# Mutating a minibinder against a DUF4325 domain-containing protein from Cytophagales

Target, the DUF4325 domain-containing protein: MQTITLSEYGRVISESELGNQILEDINAMLIDNESIIIDFTDVISMATFCSKQIFGQLYISMTPQDFFKRITIKNASEDMRIIVRLGIEKALDDQS

Starting minibinder: SEVERVIENFAKNADVKNPKEARLQLRMMAFYVKSLPEPKELMRKFKEKFKEYNKKVSEEDIDRIAEEVIAQL

Backbone model:
Amino acid sequence: MQTITLSEYGRVISESELGNQILEDINAMLIDNESIIIDFTDVISMATFCSKQIFGQLYISMTPQDFFKRITIKNASEDMRIIVRLGIEKALDDQS
Amino acid sequence: SEVERVIENFAKNADVKNPKEARLQLRMMAFYVKSLPEPKELMRKFKEKFKEYNKKVSEEDIDRIAEEVIAQL
Repeated sequence: MQTITLSEYGRVISESELGNQILEDINAMLIDNESIIIDFTDVISMATFCSKQIFGQLYISMTPQDFFKRITIKNASEDMRIIVRLGIEKALDDQS
Repeated sequence: SEVERVIENFAKNADVKNPKEARLQLRMMAFYVKSLPEPKELMRKFKEKFKEYNKKVSEEDIDRIAEEVIAQL
């Protein structure tokens, strides 16, 4: 099982290029790993658009069952978990 | 500066459509600035950038929410 430590990209994740890079790295890791951990330790803040780029795109790229099976979010504050859900909701809204 | 770039990028990428979403993003910036020098001043700079980029929420709502968040610093 592999872990992506988000704070290695930055403690504040607010740039769209960074959100794209994180998604690319997650997708690359999923090629060789059935499940991965996304670790929010030391991540202070995330802009909503970055959450949409990462978690929104990840969610719509697979079935909900696969998302919850393959993606485990650790050490995220309550506020940060809301940002993740909001990113997913915004990506789903774009599909409609 | 680095702080100014973070403020600009965060405001630009907040992507808020209502006051509830605005409050969450303003709280996220407050978490960043509260360990920095003059966090209230930084939040007021952020508020102005936030209004510039996030037009779906009224400036009155953004001002009110931002001052509520600042009061918690």

All structures and binding effects described here were computed, and none were measured.

## 1. Q25N

With Q25N installed, the design was predicted to be a far poorer binder. Binder Q25, on helix 2, had hydrogen-bonded to the backbone of target M46 and T48 and to the T48 side chain, while resting against A47 and T48. The mutant had no reliable bound model. Asparagine keeps the amide but is a methylene shorter, so it probably could not reach those partners.

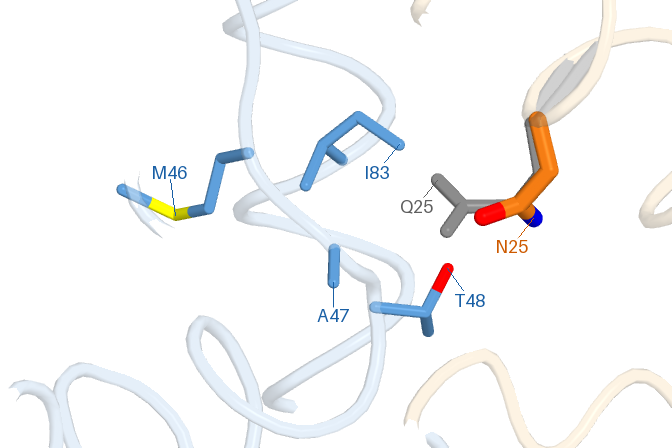
Q25N overlaid on the earlier pose near target M46, A47, T48 and I83, with the old side chain gray, the new one orange and target residues blue. The close-ups each come from a single predicted structure, whose polar contacts are dashed; the discussion ignores those that don't recur across predictions.

## 2. K17S and N18S

Predicted binding by the K17S/N18S mutant far surpassed that of the starting design. In the binder's loop, K17 had formed a salt bridge with target D93, whereas S17 hydrogen-bonded to target K90. Position 18 made no lasting contact either way. Binder D15 also settled against target F49, and binder V6 left target V12.

A small hydroxyl may suit K90 better than another positive charge does, though the mutations were not tested separately. This mutant became the working design.

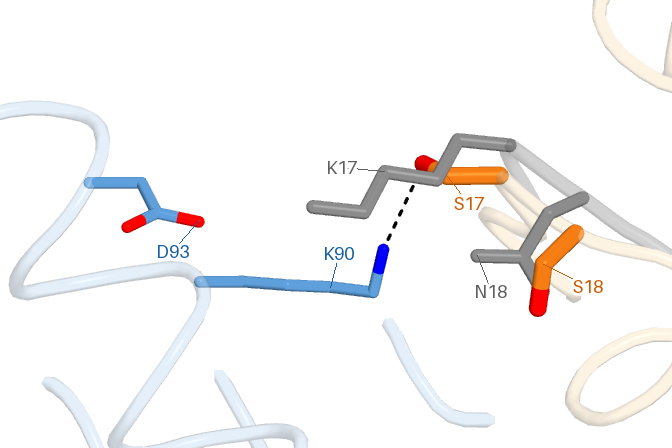
K17S and N18S, with target K90 and D93.

## 3. E21V

As for E21V, the model had it binding far more loosely than the working design. Binder E21, on helix 2, had lain against target L86 and formed a salt bridge with K90. With valine, no dependable complex emerged. The likely cost was losing both the charge and the reach of glutamate, and a β-branched residue is also less comfortable in a helix.

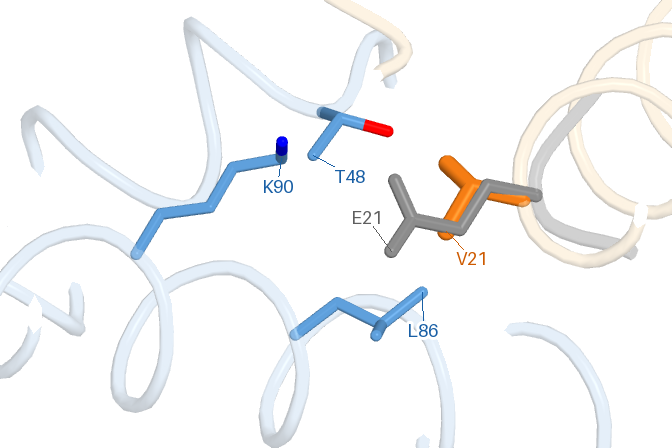
E21V, with target T48, L86 and K90.

## 4. F31H

With F31H in place, the design was expected to bind about as well as before. In the working design, binder F31 on helix 2 only grazed target I44, S45 and D79, and histidine did likewise. Binder V6 regained target V12. Exchanging one peripheral ring for another apparently mattered little, and F31 stayed for the next mutant.

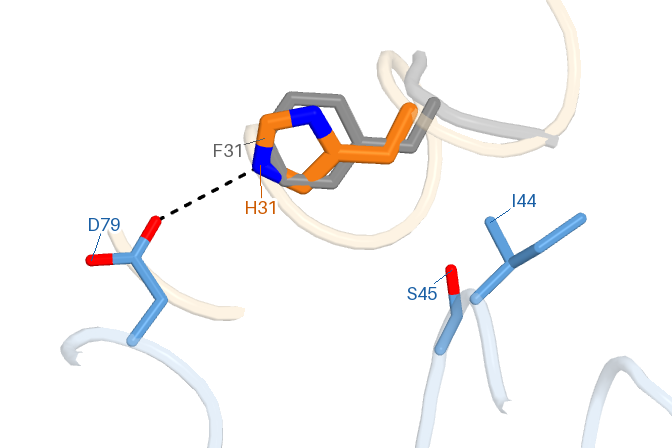
F31H, with target I44, S45 and D79.

## 5. Q25R

Computed binding by the Q25R mutant fell far behind that of the working design. The binder adopted a different pose, with R25 against target F68 and without glutamine's hydrogen bonds to target M46 and T48. Since both a shorter amide and a longer cation fared badly, the site seemed to need glutamine's particular length and bonding pattern.

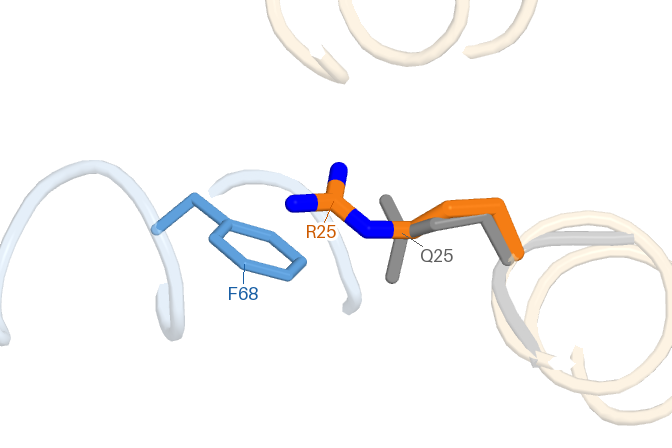
Q25R and target F68, with the earlier binder overlaid on the mutant's pose.

## 6. R5M and R27V

For R5M with R27V, the prediction was much looser binding. Binder R5 on helix 1 had formed a salt bridge with target E15, and binder R27 on helix 2 another with target D79. M5 found no stable partner, and V27 only brushed D79. Losing charge pairing with these acids plausibly explained the drop, but each mutation's share was unclear.

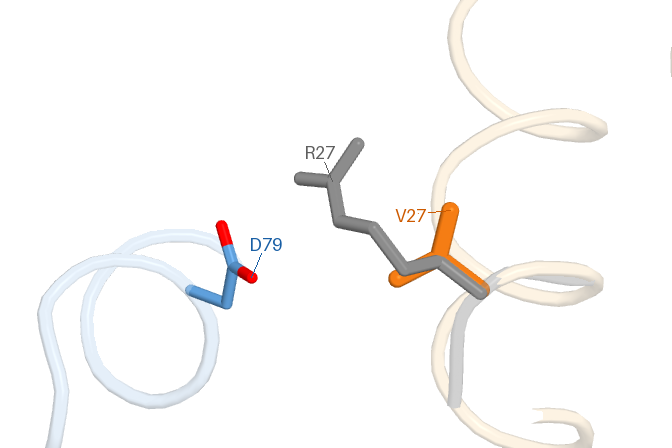
R27V, with target D79.

## 7. S17W

With S17W installed, the binder was predicted to be far inferior. The serine's hydrogen bond to target K90 disappeared, and tryptophan hardly met that lysine. Helix 1 contacts changed too: binder N9 gained hydrogen bonds to target S14 and E15, but binder N13 lost its bond to the S14 backbone and F10 left target S45. This loop position appeared to prefer a small polar group to a bulky ring.

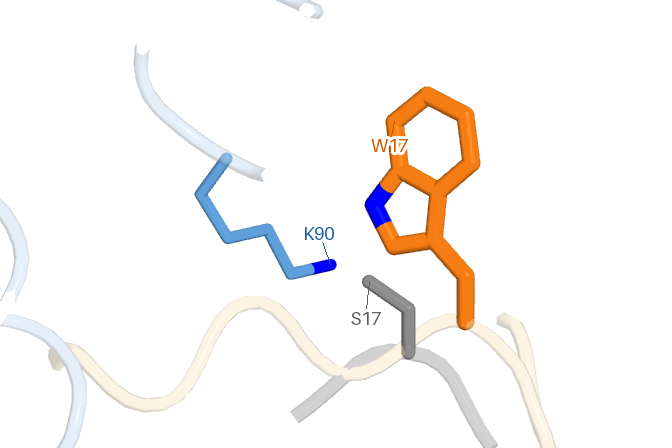
S17W, with target K90.

## 8. A14G and L24S

Modelled binding by the A14G/L24S mutant trailed the working design by a wide margin. Binder L24 on helix 2 had nestled against target D79, I82 and I83, while serine only skimmed I82, I83 and L86. In the loop, G14 lacked alanine's backbone hydrogen bond to target T48.

A new salt bridge from binder D15 to target K52 did not compensate. Uncovering the hydrophobic patch was a likely cost, although glycine's flexibility could also have contributed.

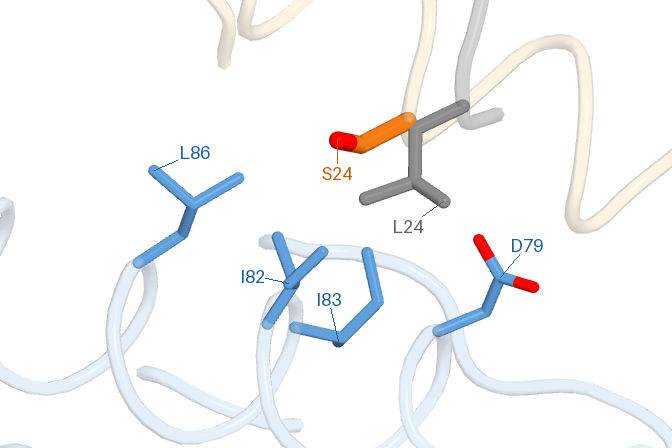
L24S, with target D79, I82, I83 and L86.

## 9. F31N

F31N was predicted to bind the target more tightly than the working design. Like phenylalanine, binder N31 made only glancing contact with target I44 and S45, and it no longer reached D79. Binder M28 also lost contact with target I83.

No new interaction explained the gain. Given that histidine had been neutral, a smaller, polar, nonaromatic side chain may simply have suited this rim better. F31N joined K17S and N18S in the working design.

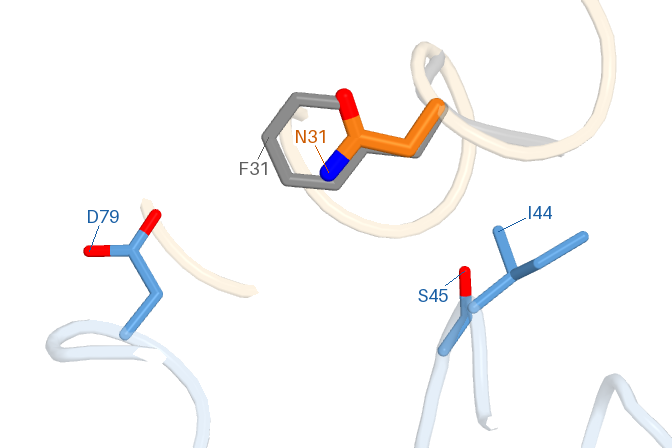
F31N, with target I44, S45 and D79.

## 10. R27F and M28E

Carrying R27F and M28E, the design was computed to be a much weaker binder. F27 had no persistent contact to replace the salt bridge from binder R27 to target D79. Binder M28 had lain against target S45, D79 and M80, its backbone hydrogen-bonded to S45, whereas E28 touched only I83. Removing a positive charge and adding a negative one near D79 probably hurt, as might losing methionine's nonpolar surface.

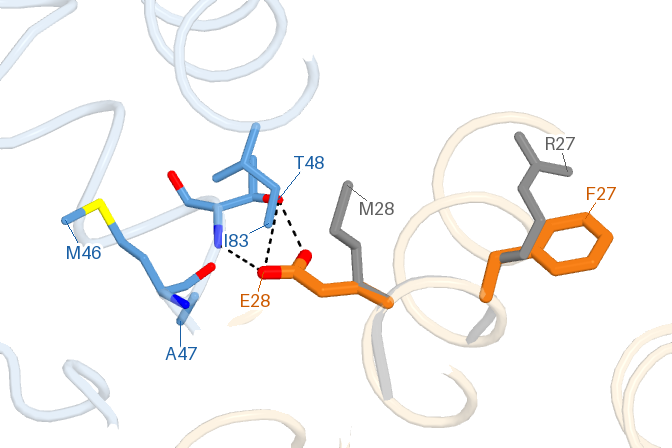
M28E and R27F near target M46, A47, T48 and I83, with the earlier binder overlaid on the mutant's pose.

## 11. F10I

Predicted binding by the F10I mutant lagged far behind that of the working design. Binder F10 on helix 1 had spread across target V12, S14, S45, M46 and A47. Isoleucine kept V12, S14 and A47 but missed S45 and M46. Binder Q25 also lost its packing against target A47, and D15 against target F49. The broad ring seemed to bridge these target loops in a way a compact, branched side chain could not.

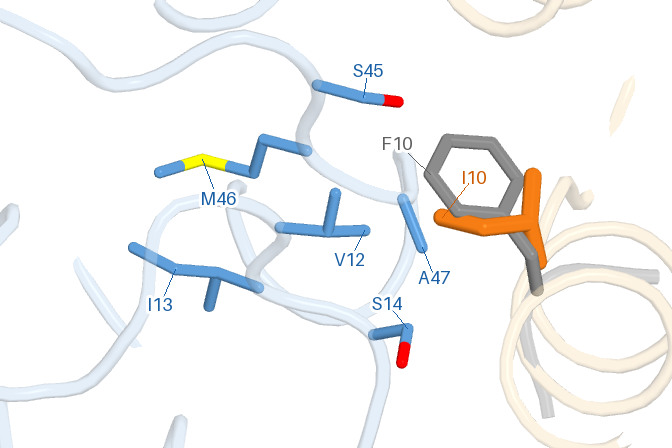
F10I, with target V12, I13, S14, S45, M46 and A47.

## 12. L24Y

As for L24Y, it was expected to bind more loosely than the working design. Where binder L24 had contacted target D79, I82 and I83, tyrosine retained only I82, although binder M28 picked up I83. Extra bulk thus gave less coverage, suggesting that leucine's shape fitted this helical surface better than a long, flat ring.

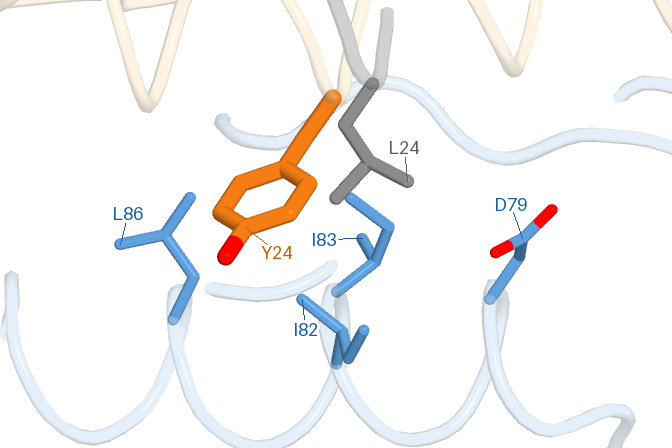
L24Y, with target D79, I82, I83 and L86.

## 13. E21I

With E21I installed, the binder was predicted to be far worse. I21 still leaned on target L86 but could not form a salt bridge with K90. The binder's loop also suffered: A14 lost its backbone hydrogen bond to target T48, which binder N13 took up, and D15 lost its packing against target F49 and K90.

Hydrophobic contact with L86 was apparently not enough. As with valine, both the missing charge and the β-branching could have mattered.

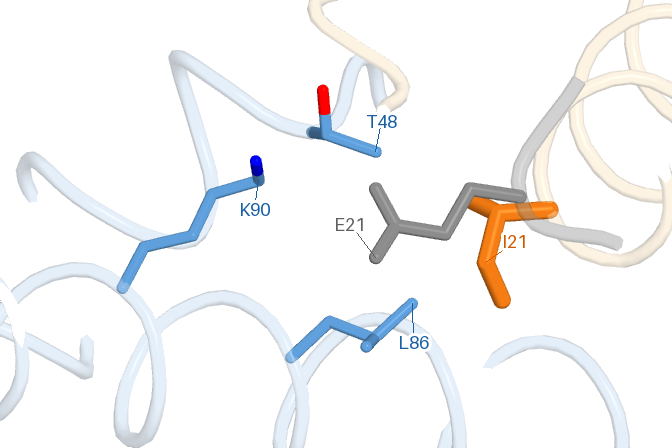
E21I, with target T48, L86 and K90.

## 14. F10M and D15Y

Computed binding by the F10M/D15Y mutant trailed that of the working design. Binder M10 kept most of phenylalanine's partners but missed target S45. Binder Y15 preserved aspartate's contacts with target F49 and K90, including the backbone hydrogen bond, and added K52. The contacts changed little, so the cause was uncertain. Losing the ring at 10 or the negative charge near those lysines could each have played a part.

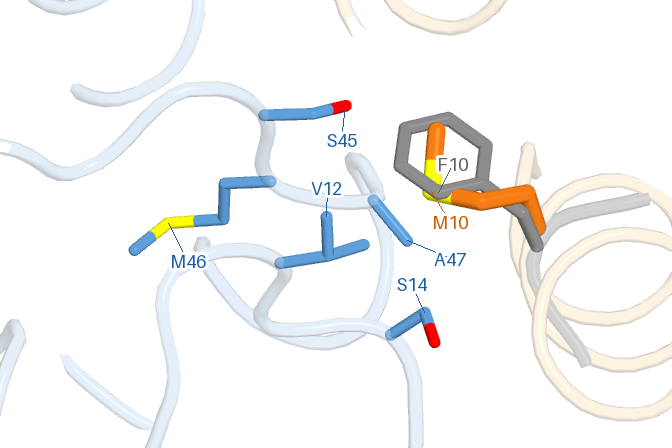
F10M, with target V12, S14, S45, M46 and A47.

## 15. F10L and E21T

For F10L with E21T, the prediction was far looser binding. No trustworthy bound arrangement was found, so there were no new contacts to inspect. The pair removed both the binder's ring beside target V12 and M46 and its salt bridge to target K90. The result echoed earlier losses at both positions without separating them.

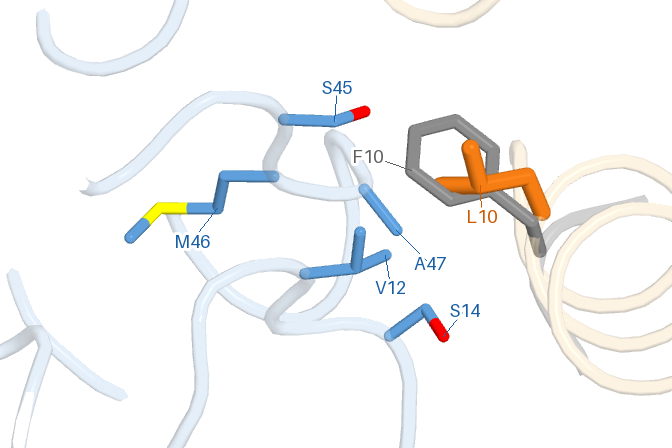
F10L, with target V12, S14, S45, M46 and A47.

## 16. N9Y and A14F

With N9Y and A14F in place, the design was expected to be a much poorer binder. Binder N9 had rested against target S14 and E15, and the A14 backbone had hydrogen-bonded to target T48. The mutant could not be placed on the target with confidence. Crowding was plausible, particularly where the loop approached T48, but neither ring could be blamed individually.

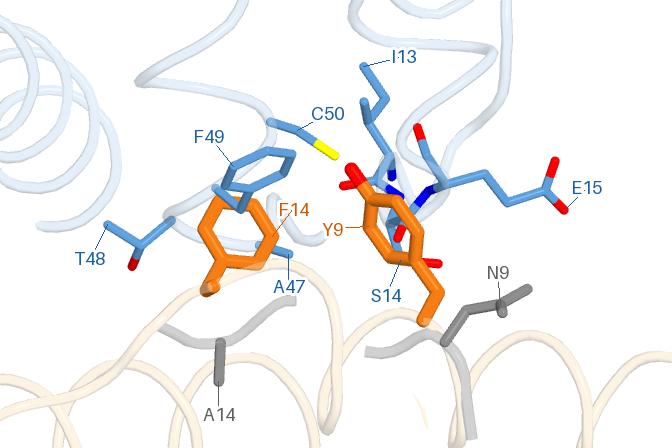
A14F and N9Y overlaid on the earlier pose, with target I13, S14, E15, A47, T48, F49 and C50.

## 17. F10L and D15V

Modelled binding by the F10L/D15V mutant fell short of the working design's. Binder L10 reached only target S14 and A47, giving up V12, S45 and M46. Binder V15 kept target F49 and the backbone bond to K90 but no longer packed against that lysine.

Binder N13 and N31 gained hydrogen bonds to the backbone of target T48 and I44 respectively, while Q25 lost its bond to the T48 backbone. Reduced coverage at position 10 again seemed a likely cost, though D15V may have added to it.

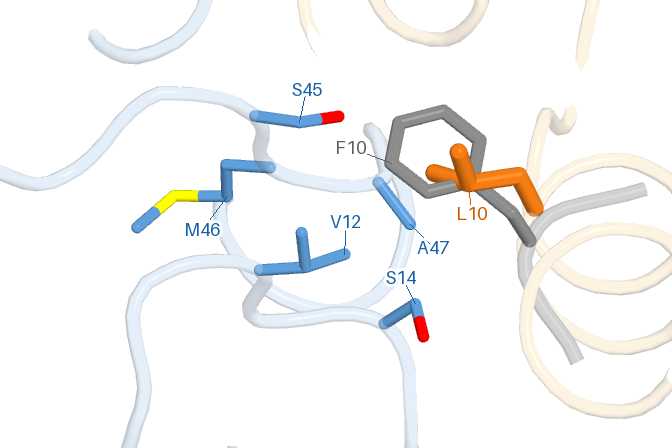
F10L, with target V12, S14, S45, M46 and A47.

## 18. N9D and A14G

N9D with A14G was predicted to bind more loosely than the working design. Binder D9 stayed against target S14 and E15 but brought a negative charge close to that glutamate. G14 kept the backbone hydrogen bond to target T48 this time, so glycine did not necessarily break it. Charge repulsion, a floppier loop or both could have explained the decline.

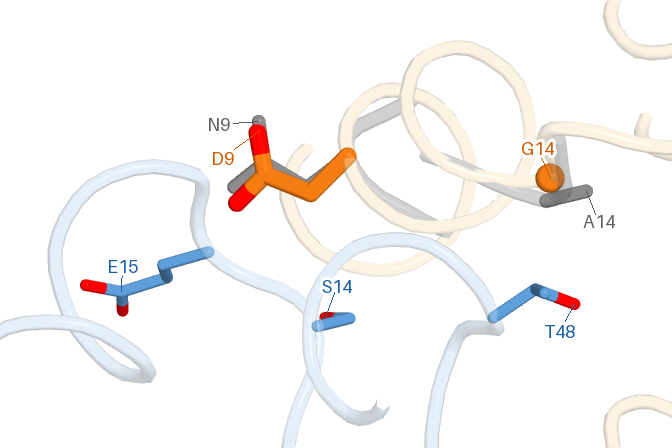
N9D and A14G, with target S14, E15 and T48.

## 19. N9H

With N9H installed, the binder was predicted to be roughly equivalent. Binder H9 met target S14 and E15 just as asparagine had, and binder M28 regained target I83. The position appeared to tolerate another polar, largely uncharged residue, but without a clear gain the mutation was not kept.

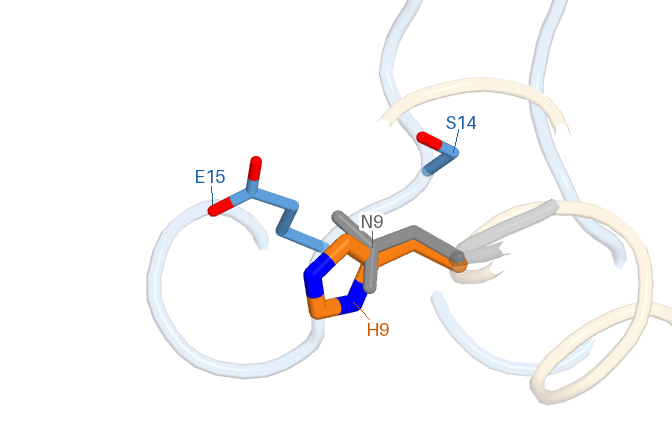
N9H, with target S14 and E15.

## The final design and what this target wants

The best design came from mutant 9 and carried K17S, N18S and F31N. It was predicted to bind far better than the starting design, with a confidently modelled interface.

Final sequence: SEVERVIENFAKNADVSSPKEARLQLRMMANYVKSLPEPKELMRKFKEKFKEYNKKVSEEDIDRIAEEVIAQL

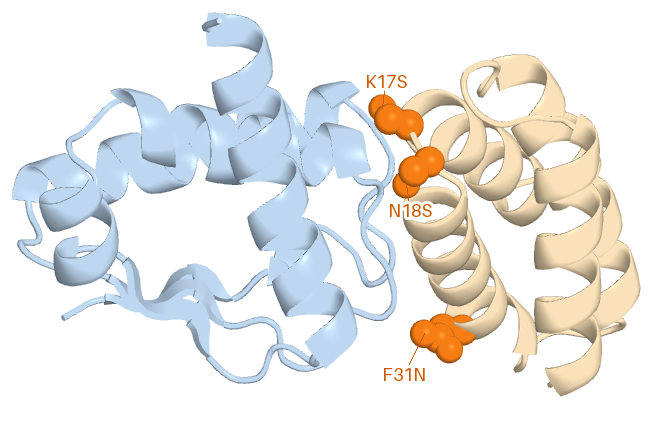
The whole final complex, with the target pale blue, the binder pale orange and side chains that differ from the start as orange spheres.

The predictions favored a binder that read the target's exposed backbone. Binder Q25 bonded to target M46 and T48, and neither asparagine nor arginine could replace it. Binder N13, never mutated, bonded to target S14 and F49, while the backbone of binder A14 held target T48.

Hydrophobic positions appeared to need the right shape: phenylalanine at binder position 10 across target V12 and S45–A47, leucine at 24 against target I82 and I83, and probably methionine at 28 beside target M80. The charges favored were glutamate at 21 for target K90 and, on the evidence of paired mutations only, arginine at 27 for target D79 and perhaps at 5 for target E15. Small polar residues did best at the edges, with serines at 17 and 18 and asparagine at 31, while position 9 accepted asparagine or histidine.

The predictions argued against aliphatic replacements for binder F10, β-branched residues at 21, and bulky rings at 17 or 24. More tentatively, they disfavored replacing binder A14 or D15 and placing acids near target E15 or D79.